# Swapping side chains on a nanobody against a PIN domain

The target is a PIN domain-containing protein from Lentisphaerota, and the sequence used may be just one domain of it.

Target: MLLMDTCALIWLVEDLNSLGSSAKSSIAGSPDSLHISAISALEISLLATKKRIILPMEPFKWYSEAIKLHGITELPVTGEIAALSGKLPMIHKDPCDRIIIATAMLHKMKILTADDAFRKYEGVKVVW

Starting nanobody: EVQLVESGGGLVQAGGSLRLSCVASGITLSFRQLAWYRQPPGNERDWVATINARSSAYADSVKGRFTVSRDNAKNTLYLQMNSLEPEDTATYYCWDAGSKIWGQGTLVTVSS

Modelled complex:
Amino acid sequence: MLLMDTCALIWLVEDLNSLGSSAKSSIAGSPDSLHISAISALEISLLATKKRIILPMEPFKWYSEAIKLHGITELPVTGEIAALSGKLPMIHKDPCDRIIIATAMLHKMKILTADDAFRKYEGVKVVW
Amino acid sequence: EVQLVESGGGLVQAGGSLRLSCVASGITLSFRQLAWYRQPPGNERDWVATINARSSAYADSVKGRFTVSRDNAKNTLYLQMNSLEPEDTATYYCWDAGSKIWGQGTLVTVSS
Repeated sequence: MLLMDTCALIWLVEDLNSLGSSAKSSIAGSPDSLHISAISALEISLLATKKRIILPMEPFKWYSEAIKLHGITELPVTGEIAALSGKLPMIHKDPCDRIIIATAMLHKMKILTADDAFRKYEGVKVVW
Repeated sequence: EVQLVESGGGLVQAGGSLRLSCVASGITLSFRQLAWYRQPPGNERDWVATINARSSAYADSVKGRFTVSRDNAKNTLYLQMNSLEPEDTATYYCWDAGSKIWGQGTLVTVSS
């Protein structure tokens, strides 16, 4: 069971070869296992609004097409996930990343991310 | 109904070439993430190559010998296989990420 962070989704869509080698191998070895948190739609919308990324279409339309075309399963942000994210050690302060970490903890998922800070959480497995 | 149908497999001598085709019906392949996998006799299914709208990627064992491509007008995914080796002997499957549908497979046998 694989959970992408928001940057991993962007890399998957833009350039497969920018994914880490272990991330590519994990996706290839488990073709039905790829997940994203719904919080990544918020992150993408904020990045586009702040002009940190340039998208060829409206941010939610881009997000929706990306998950459809790449066979990605979206996970909701439940109250349990949100509450757990608030209780995490203050290693990572970004609310969106904390929600991704909490999602992975509760669903027992490996996180596809280039951000090594995620490894600092107890019980969190990171692949890149 | 979504279907993927592979063809082009057969018996080929080592060093030879084959081109596999995967024709889709019930979906349009444009922009989709598509892949080839192979299952050697008595072994698990291994990844071969992936193509999406913007890039392609290959397993290390096939880099430089195999090329994945698509023809949107024919709604067909291709795998060009060159410099074939006996270790390439397998049933080859195409896969569409969006629908999670597999083809039925086409057998490639590479003789020495």

The site on the target runs from Leu12 to Asn17, through Lys24, Ala28, Pro31 and Asp32, and over to Lys68, Leu69, His70 and Gly71. It is mostly helix, with some loop. Numbering is sequential along each chain and follows no antibody scheme.

All structures and binding effects here are computed, not measured, and may be mistaken. Every swap is made in the nanobody, on the running best, and is kept only if the variant ranks higher.

## Glycine 98 to phenylalanine

Gly98, in CDR3, just grazes the target from Lys68 to Gly71. What happens when a ring goes there?

The variant ranks far lower, with no reliable pose. The ring may be too bulky, or the loop may need a shape it discourages.

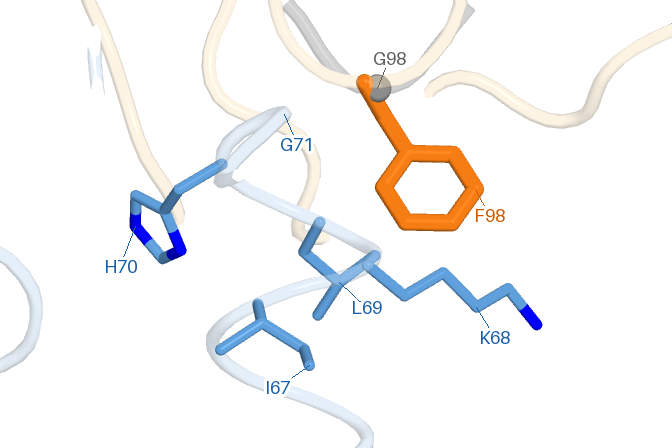
Glycine 98 to phenylalanine, overlaid on the earlier pose near target Lys68 to Gly71, with the old side chain gray, the new orange and the target blue. In every panel, a dashed line is a polar contact in that particular model; the description keeps to bonds found in a majority of the models.

## Arginine 54 to histidine, alanine 57 to tryptophan

In CDR2, Arg54 forms a salt bridge with target Glu14, and Ala57 rests on target Leu16. How do two rings compare?

They are predicted to weaken binding. Trp57 reaches target Lys24, but His54 loses the bridge, and neighbouring residues give up contacts with target Leu16. Either swap could be responsible.

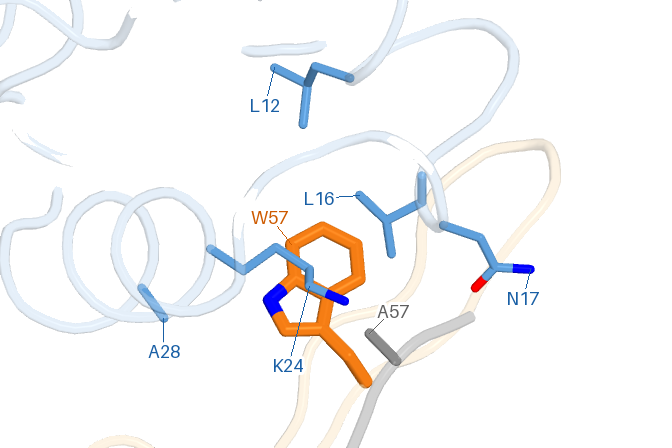
Alanine 57 to tryptophan, with target Leu16, Asn17 and Lys24.

## Serine 56 to threonine, alanine 57 to valine

Ser56 hydrogen-bonds through its backbone to target Asn17, while Ala57 meets target Leu16. Does branching these side chains matter?

The ranking hardly moves. The backbone bond survives, and Val57 adds a contact with target Asn17. There seems to be room for modest growth, but little reward.

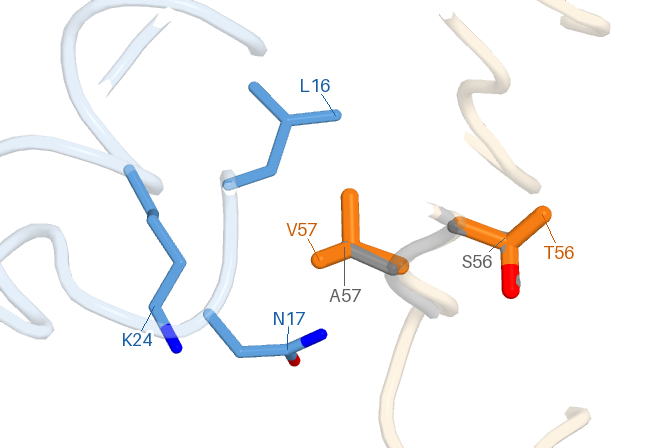
Serine 56 to threonine and alanine 57 to valine, with target Leu16, Asn17 and Lys24.

## Serine 56 to isoleucine, alanine 97 to histidine

Ser56 bonds to target Asn17, and Ala97 in CDR3 sits against target His70. What comes of enlarging both?

This variant ranks far lower and yields no trustworthy pose. Crowding near target His70 is plausible, though the pair cannot separate the swaps.

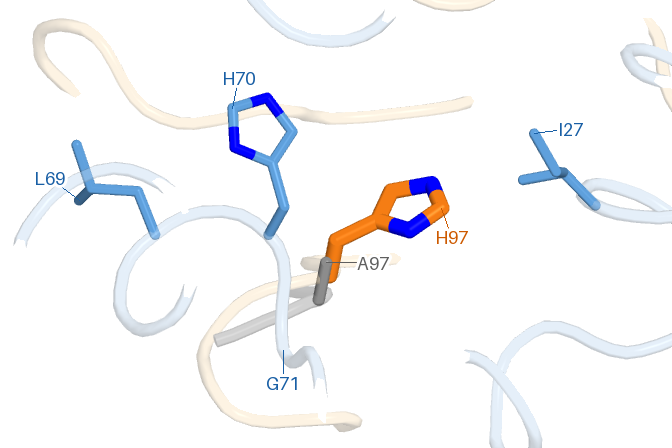
Alanine 97 to histidine, with target Leu69, His70 and Gly71.

## Glutamine 33 to arginine

Gln33, in CDR1, makes a backbone-to-backbone hydrogen bond with target Leu69 and leans on target His70. What does arginine do there?

It is predicted to strengthen binding, and this variant becomes the running best. Arg33 keeps those contacts, reaches target Leu12 and hydrogen-bonds to the backbone of target His70. Its long, donor-rich side chain probably suits the backbone oxygens exposed where a helix ends.

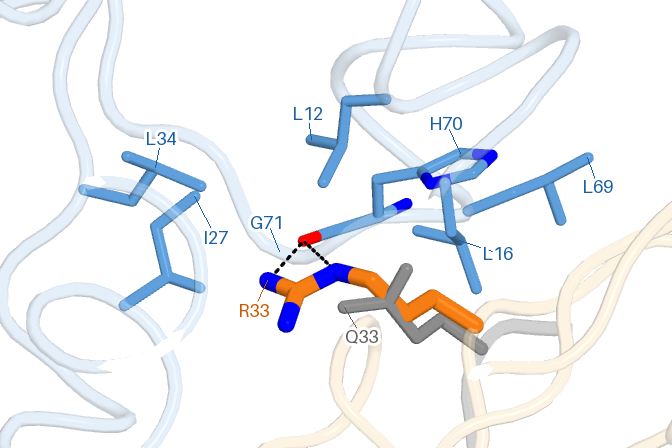
Glutamine 33 to arginine, with target Leu12, Leu69 and His70.

## Asparagine 52 to threonine, glycine 98 to proline

Asn52 in CDR2 bonds to the backbone of target Leu12 and Val13 and touches target Leu16. Gly98 only brushes the target. How do threonine and proline fare?

The pair ranks higher and joins Arg33 in the running best. Thr52 gives up those bonds but nestles against target Leu16 and His70, and Pro98 meets target Lys68 and Leu69. Nearby, Phe31 gains contact with target Leu69, while Arg33 leaves target Leu12. Closer packing or a stiffer CDR3 may explain the gain, which neither swap can claim alone.

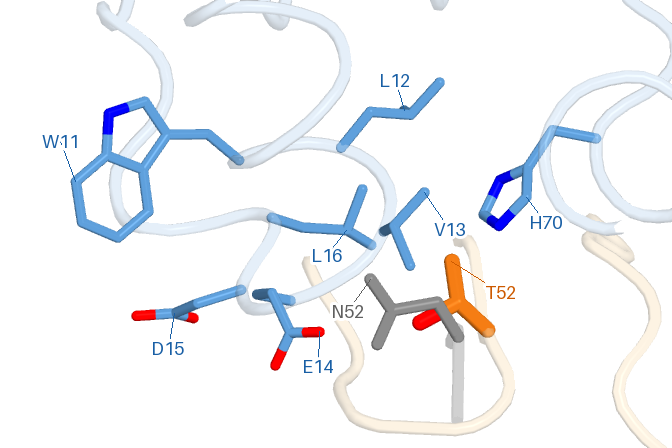
Asparagine 52 to threonine, with target Leu12, Val13, Leu16 and His70.

## Arginine 33 to lysine, arginine 54 to serine

Arg33 bonds to the backbone of target His70, and Arg54 pairs with target Glu14. Can lysine and serine stand in?

Predicted binding weakens. Lys33 keeps its backbone link to target Leu69 but drops the His70 bond. Ser54 trades the salt bridge for bonds to the backbone of target Val13 and Glu14. Either loss could matter.

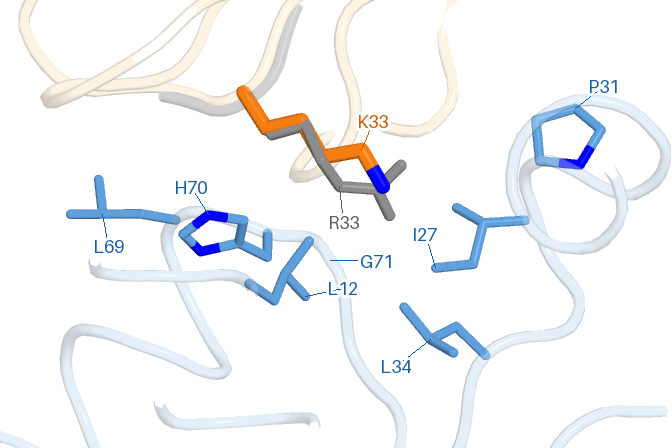
Arginine 33 to lysine, with target Leu69, His70 and Gly71.

## Alanine 97 to glutamine

Ala97 lies against target His70. What about a longer, polar side chain?

It ranks lower. Gln97 adds a hydrogen bond to the backbone of target Pro31, yet Pro98 loses target Lys68 and Lys100 loses target Asp32. The extra length probably nudges CDR3 out of place.

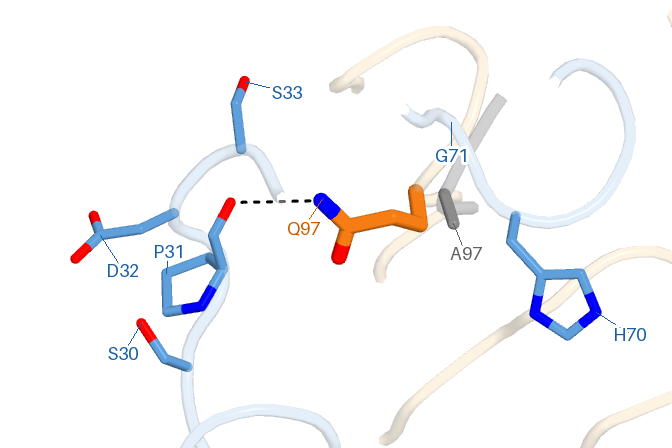
Alanine 97 to glutamine, with target Pro31, Asp32 and His70.

## Proline 98 to tyrosine

Pro98 contacts target Lys68 and Leu69. How does tyrosine compare?

The swap is predicted to weaken binding. Tyr98 retains only Lys68, and new contacts by Arg33 and Lys100 do not compensate. As with phenylalanine, a large ring seems to fit poorly.

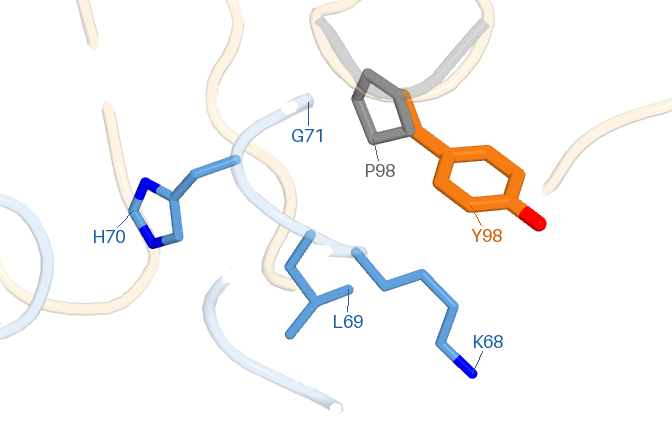
Proline 98 to tyrosine, with target Lys68 and Leu69.

## Serine 56 to histidine

Ser56 holds target Asn17 through its backbone. Does a ring change anything?

The variant ranks about level. His56 makes the same bond, which presumably depends little on the side chain.

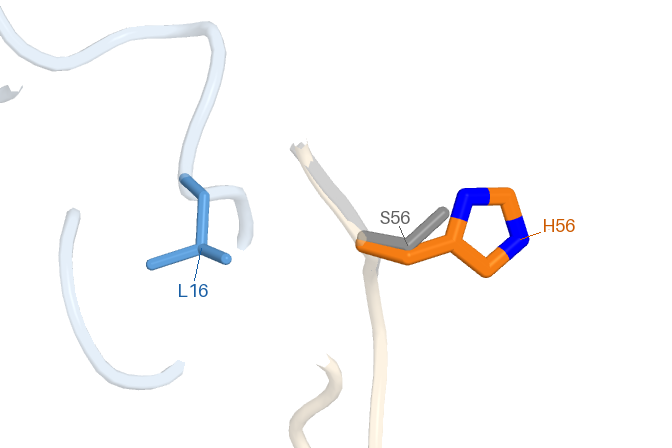
Serine 56 to histidine, with target Leu16.

## Arginine 32 to leucine, serine 55 to aspartate

Arg32 in CDR1 now scarcely meets target Leu69. Ser55 in CDR2 lies against target Asp15 and bonds to the backbone of target Leu16. What do leucine and aspartate bring?

The ranking falls steeply, and no dependable pose emerges. Repulsion between Asp55 and target Glu14 and Asp15 is a likely cause, although Leu32 may contribute.

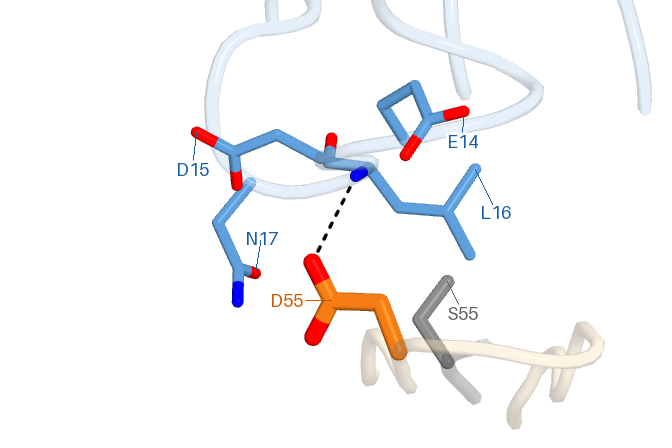
Serine 55 to aspartate, with target Glu14, Asp15 and Leu16.

## Threonine 50 to alanine

Thr50, in CDR2, touches target Leu16. What follows from trimming it?

Predicted binding is essentially unchanged. Ala50 hardly reaches Leu16, so this contact probably contributes little.

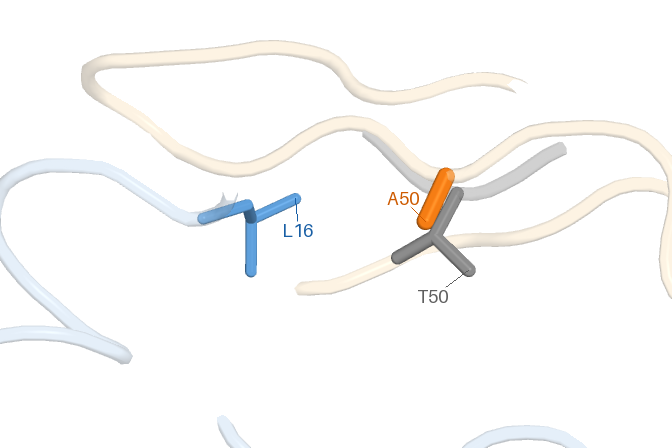
Threonine 50 to alanine, with target Leu16.

## Arginine 33 to histidine, arginine 54 to tryptophan

These arginines engage the backbone of target His70 and the charge of target Glu14, respectively. How do aromatic replacements perform?

They rank lower. His33 still hydrogen-bonds to target His70, though no longer to its backbone, and Trp54 only skims target Val13 and Glu14. The missing bridge is again a suspect, but the swaps are not separated.

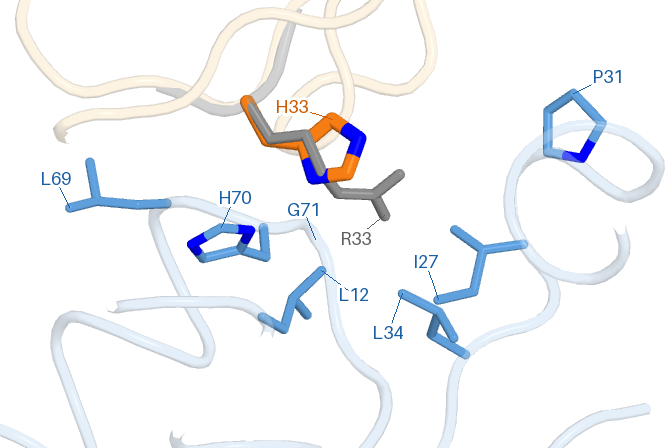
Arginine 33 to histidine, with target Leu69 and His70.

## Alanine 97 to aspartate, proline 98 to aspartate

Together, Ala97 and Pro98 cover target Lys68, Leu69 and His70. What happens with two acids?

The variant ranks far lower and has no credible pose. Burying charges against leucine and backbone oxygens is probably costly, even with target Lys68 nearby.

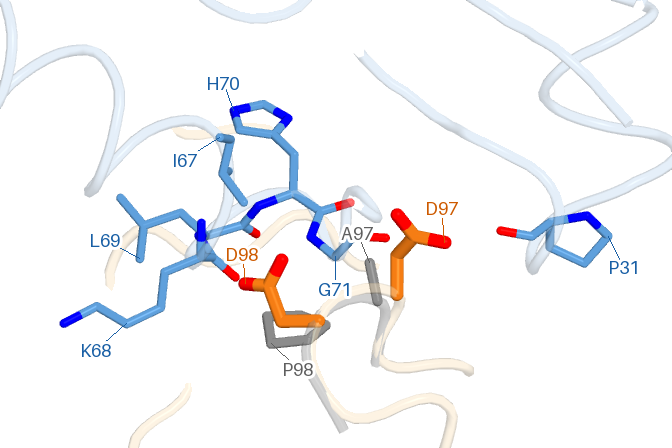
Alanine 97 and proline 98 to aspartate, overlaid on the earlier pose near target Lys68, Leu69 and His70.

## Threonine 50 to phenylalanine, tryptophan 95 to valine

Thr50 meets target Leu16, and Trp95 in CDR3 covers target Pro31 and Asp32. What if one grows while the other shrinks?

Binding is predicted to weaken sharply. Phe50 reaches target Ala28, but Val95 keeps only Pro31. Tyr37, Ser55 and Ser56 also lose contacts, suggesting that one or both swaps shift the nanobody's seating.

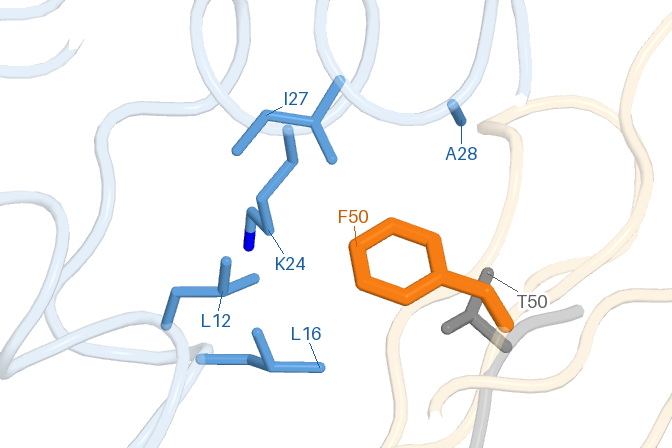
Threonine 50 to phenylalanine, with target Leu16 and Ala28.

## Phenylalanine 31 to glycine, arginine 54 to lysine

Phe31 in CDR1 rests on target Leu69, and Arg54 bridges to target Glu14. Where do glycine and lysine leave the design?

It ranks much the same. Gly31 all but lets go of Leu69, while Lys54 preserves the bridge. Unless the effects cancel, the ring is dispensable and either positive residue serves.

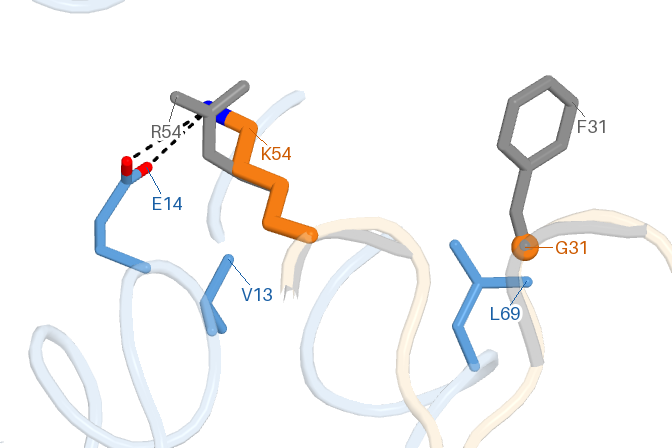
Phenylalanine 31 to glycine and arginine 54 to lysine, with target Glu14 and Leu69.

## Phenylalanine 31 to valine, proline 98 to tyrosine

Both Phe31 and Pro98 touch target Leu69. How does valine combine with tyrosine?

The pair ranks far lower, a larger drop than with tyrosine alone. Val31 still meets Leu69, and Tyr98 again keeps only target Lys68. The contacts do not explain the extra loss.

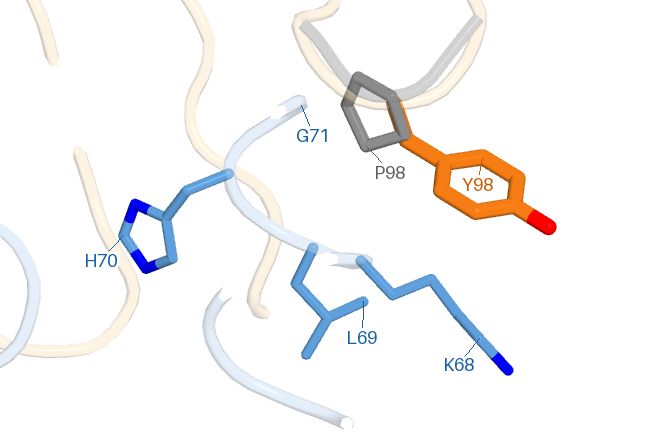
Proline 98 to tyrosine, with target Lys68 and Leu69.

## Serine 56 to leucine, alanine 97 to leucine

Ser56 bonds to target Asn17, and Ala97 abuts target His70. What do two leucines do?

They are predicted to weaken binding greatly. Leu56 keeps its bond, but Leu97 makes only glancing contact, and framework Tyr37 loses its packing on target Ala28 and Pro31. Since position 56 tolerates threonine and histidine, bulk at 97 is the likelier cause.

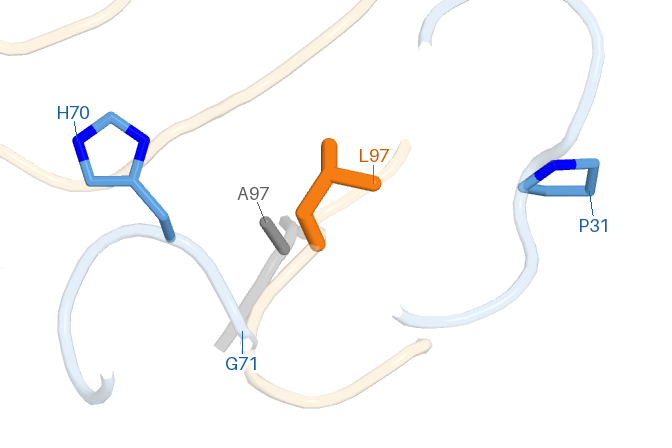
Alanine 97 to leucine, with target Pro31, His70 and Gly71.

## Arginine 32 to histidine

Arg32 only grazes target Leu69. Does histidine make a difference?

The ranking holds steady, and His32 is just as peripheral. Positive charge seems unnecessary here, which points more toward Asp55 in the earlier paired swap.

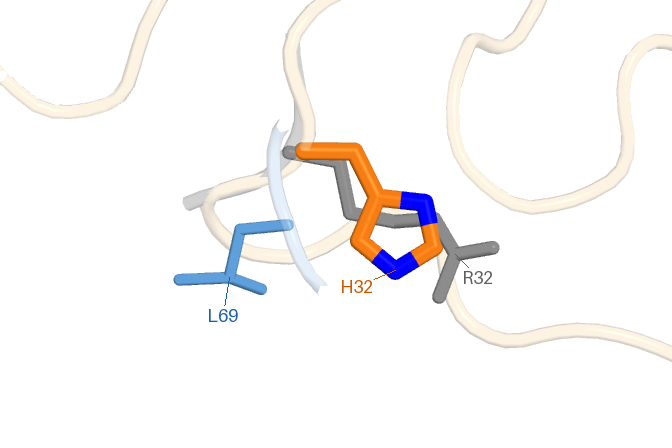
Arginine 32 to histidine, with target Leu69.

## What this target wants from a binder

The best design overall carries glutamine 33 to arginine, asparagine 52 to threonine and glycine 98 to proline. It ranks far higher than the start, and its interface is predicted with confidence.

Final nanobody: EVQLVESGGGLVQAGGSLRLSCVASGITLSFRRLAWYRQPPGNERDWVATITARSSAYADSVKGRFTVSRDNAKNTLYLQMNSLEPEDTATYYCWDAPSKIWGQGTLVTVSS

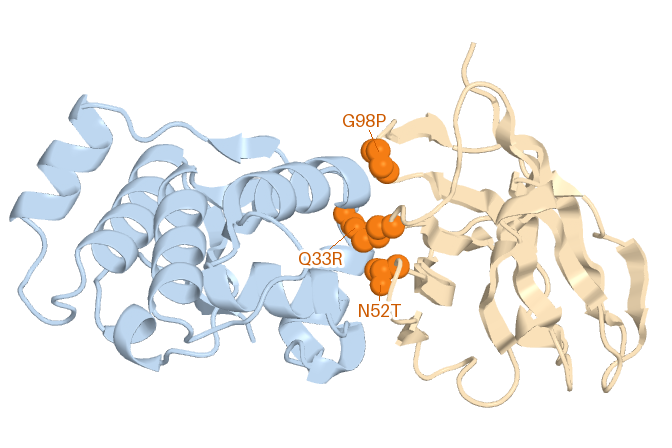
The final complex, with the target pale blue, the nanobody pale orange and the side chains that differ from the start as orange spheres.

Around target Lys68 to Gly71, the predictions favor a long hydrogen-bond donor and compact neighbours: Arg33 reaching the backbone of target His70, little Ala97, and the Thr52 and Pro98 pair, which was only tested together. At target Glu14 they favor arginine or lysine in position 54, although every variant that loses this bridge also changes something else.

The nanobody's aromatic Tyr37, Trp47, Trp95 and Trp102 cover target Ala28 and Pro31 and look worth keeping, though only Trp95 is tested, and in a pair. Positions 31, 32, 50, 56 and 57 each tolerate some change without predicted gain.

The predictions argue against anything larger than alanine at 97 and against aromatic rings at 98. More tentatively, they disfavor acids at 55, 97 and 98, and bulk at 50 combined with a smaller residue at 95. An added contact seems to offer little when it unseats the contacts around it.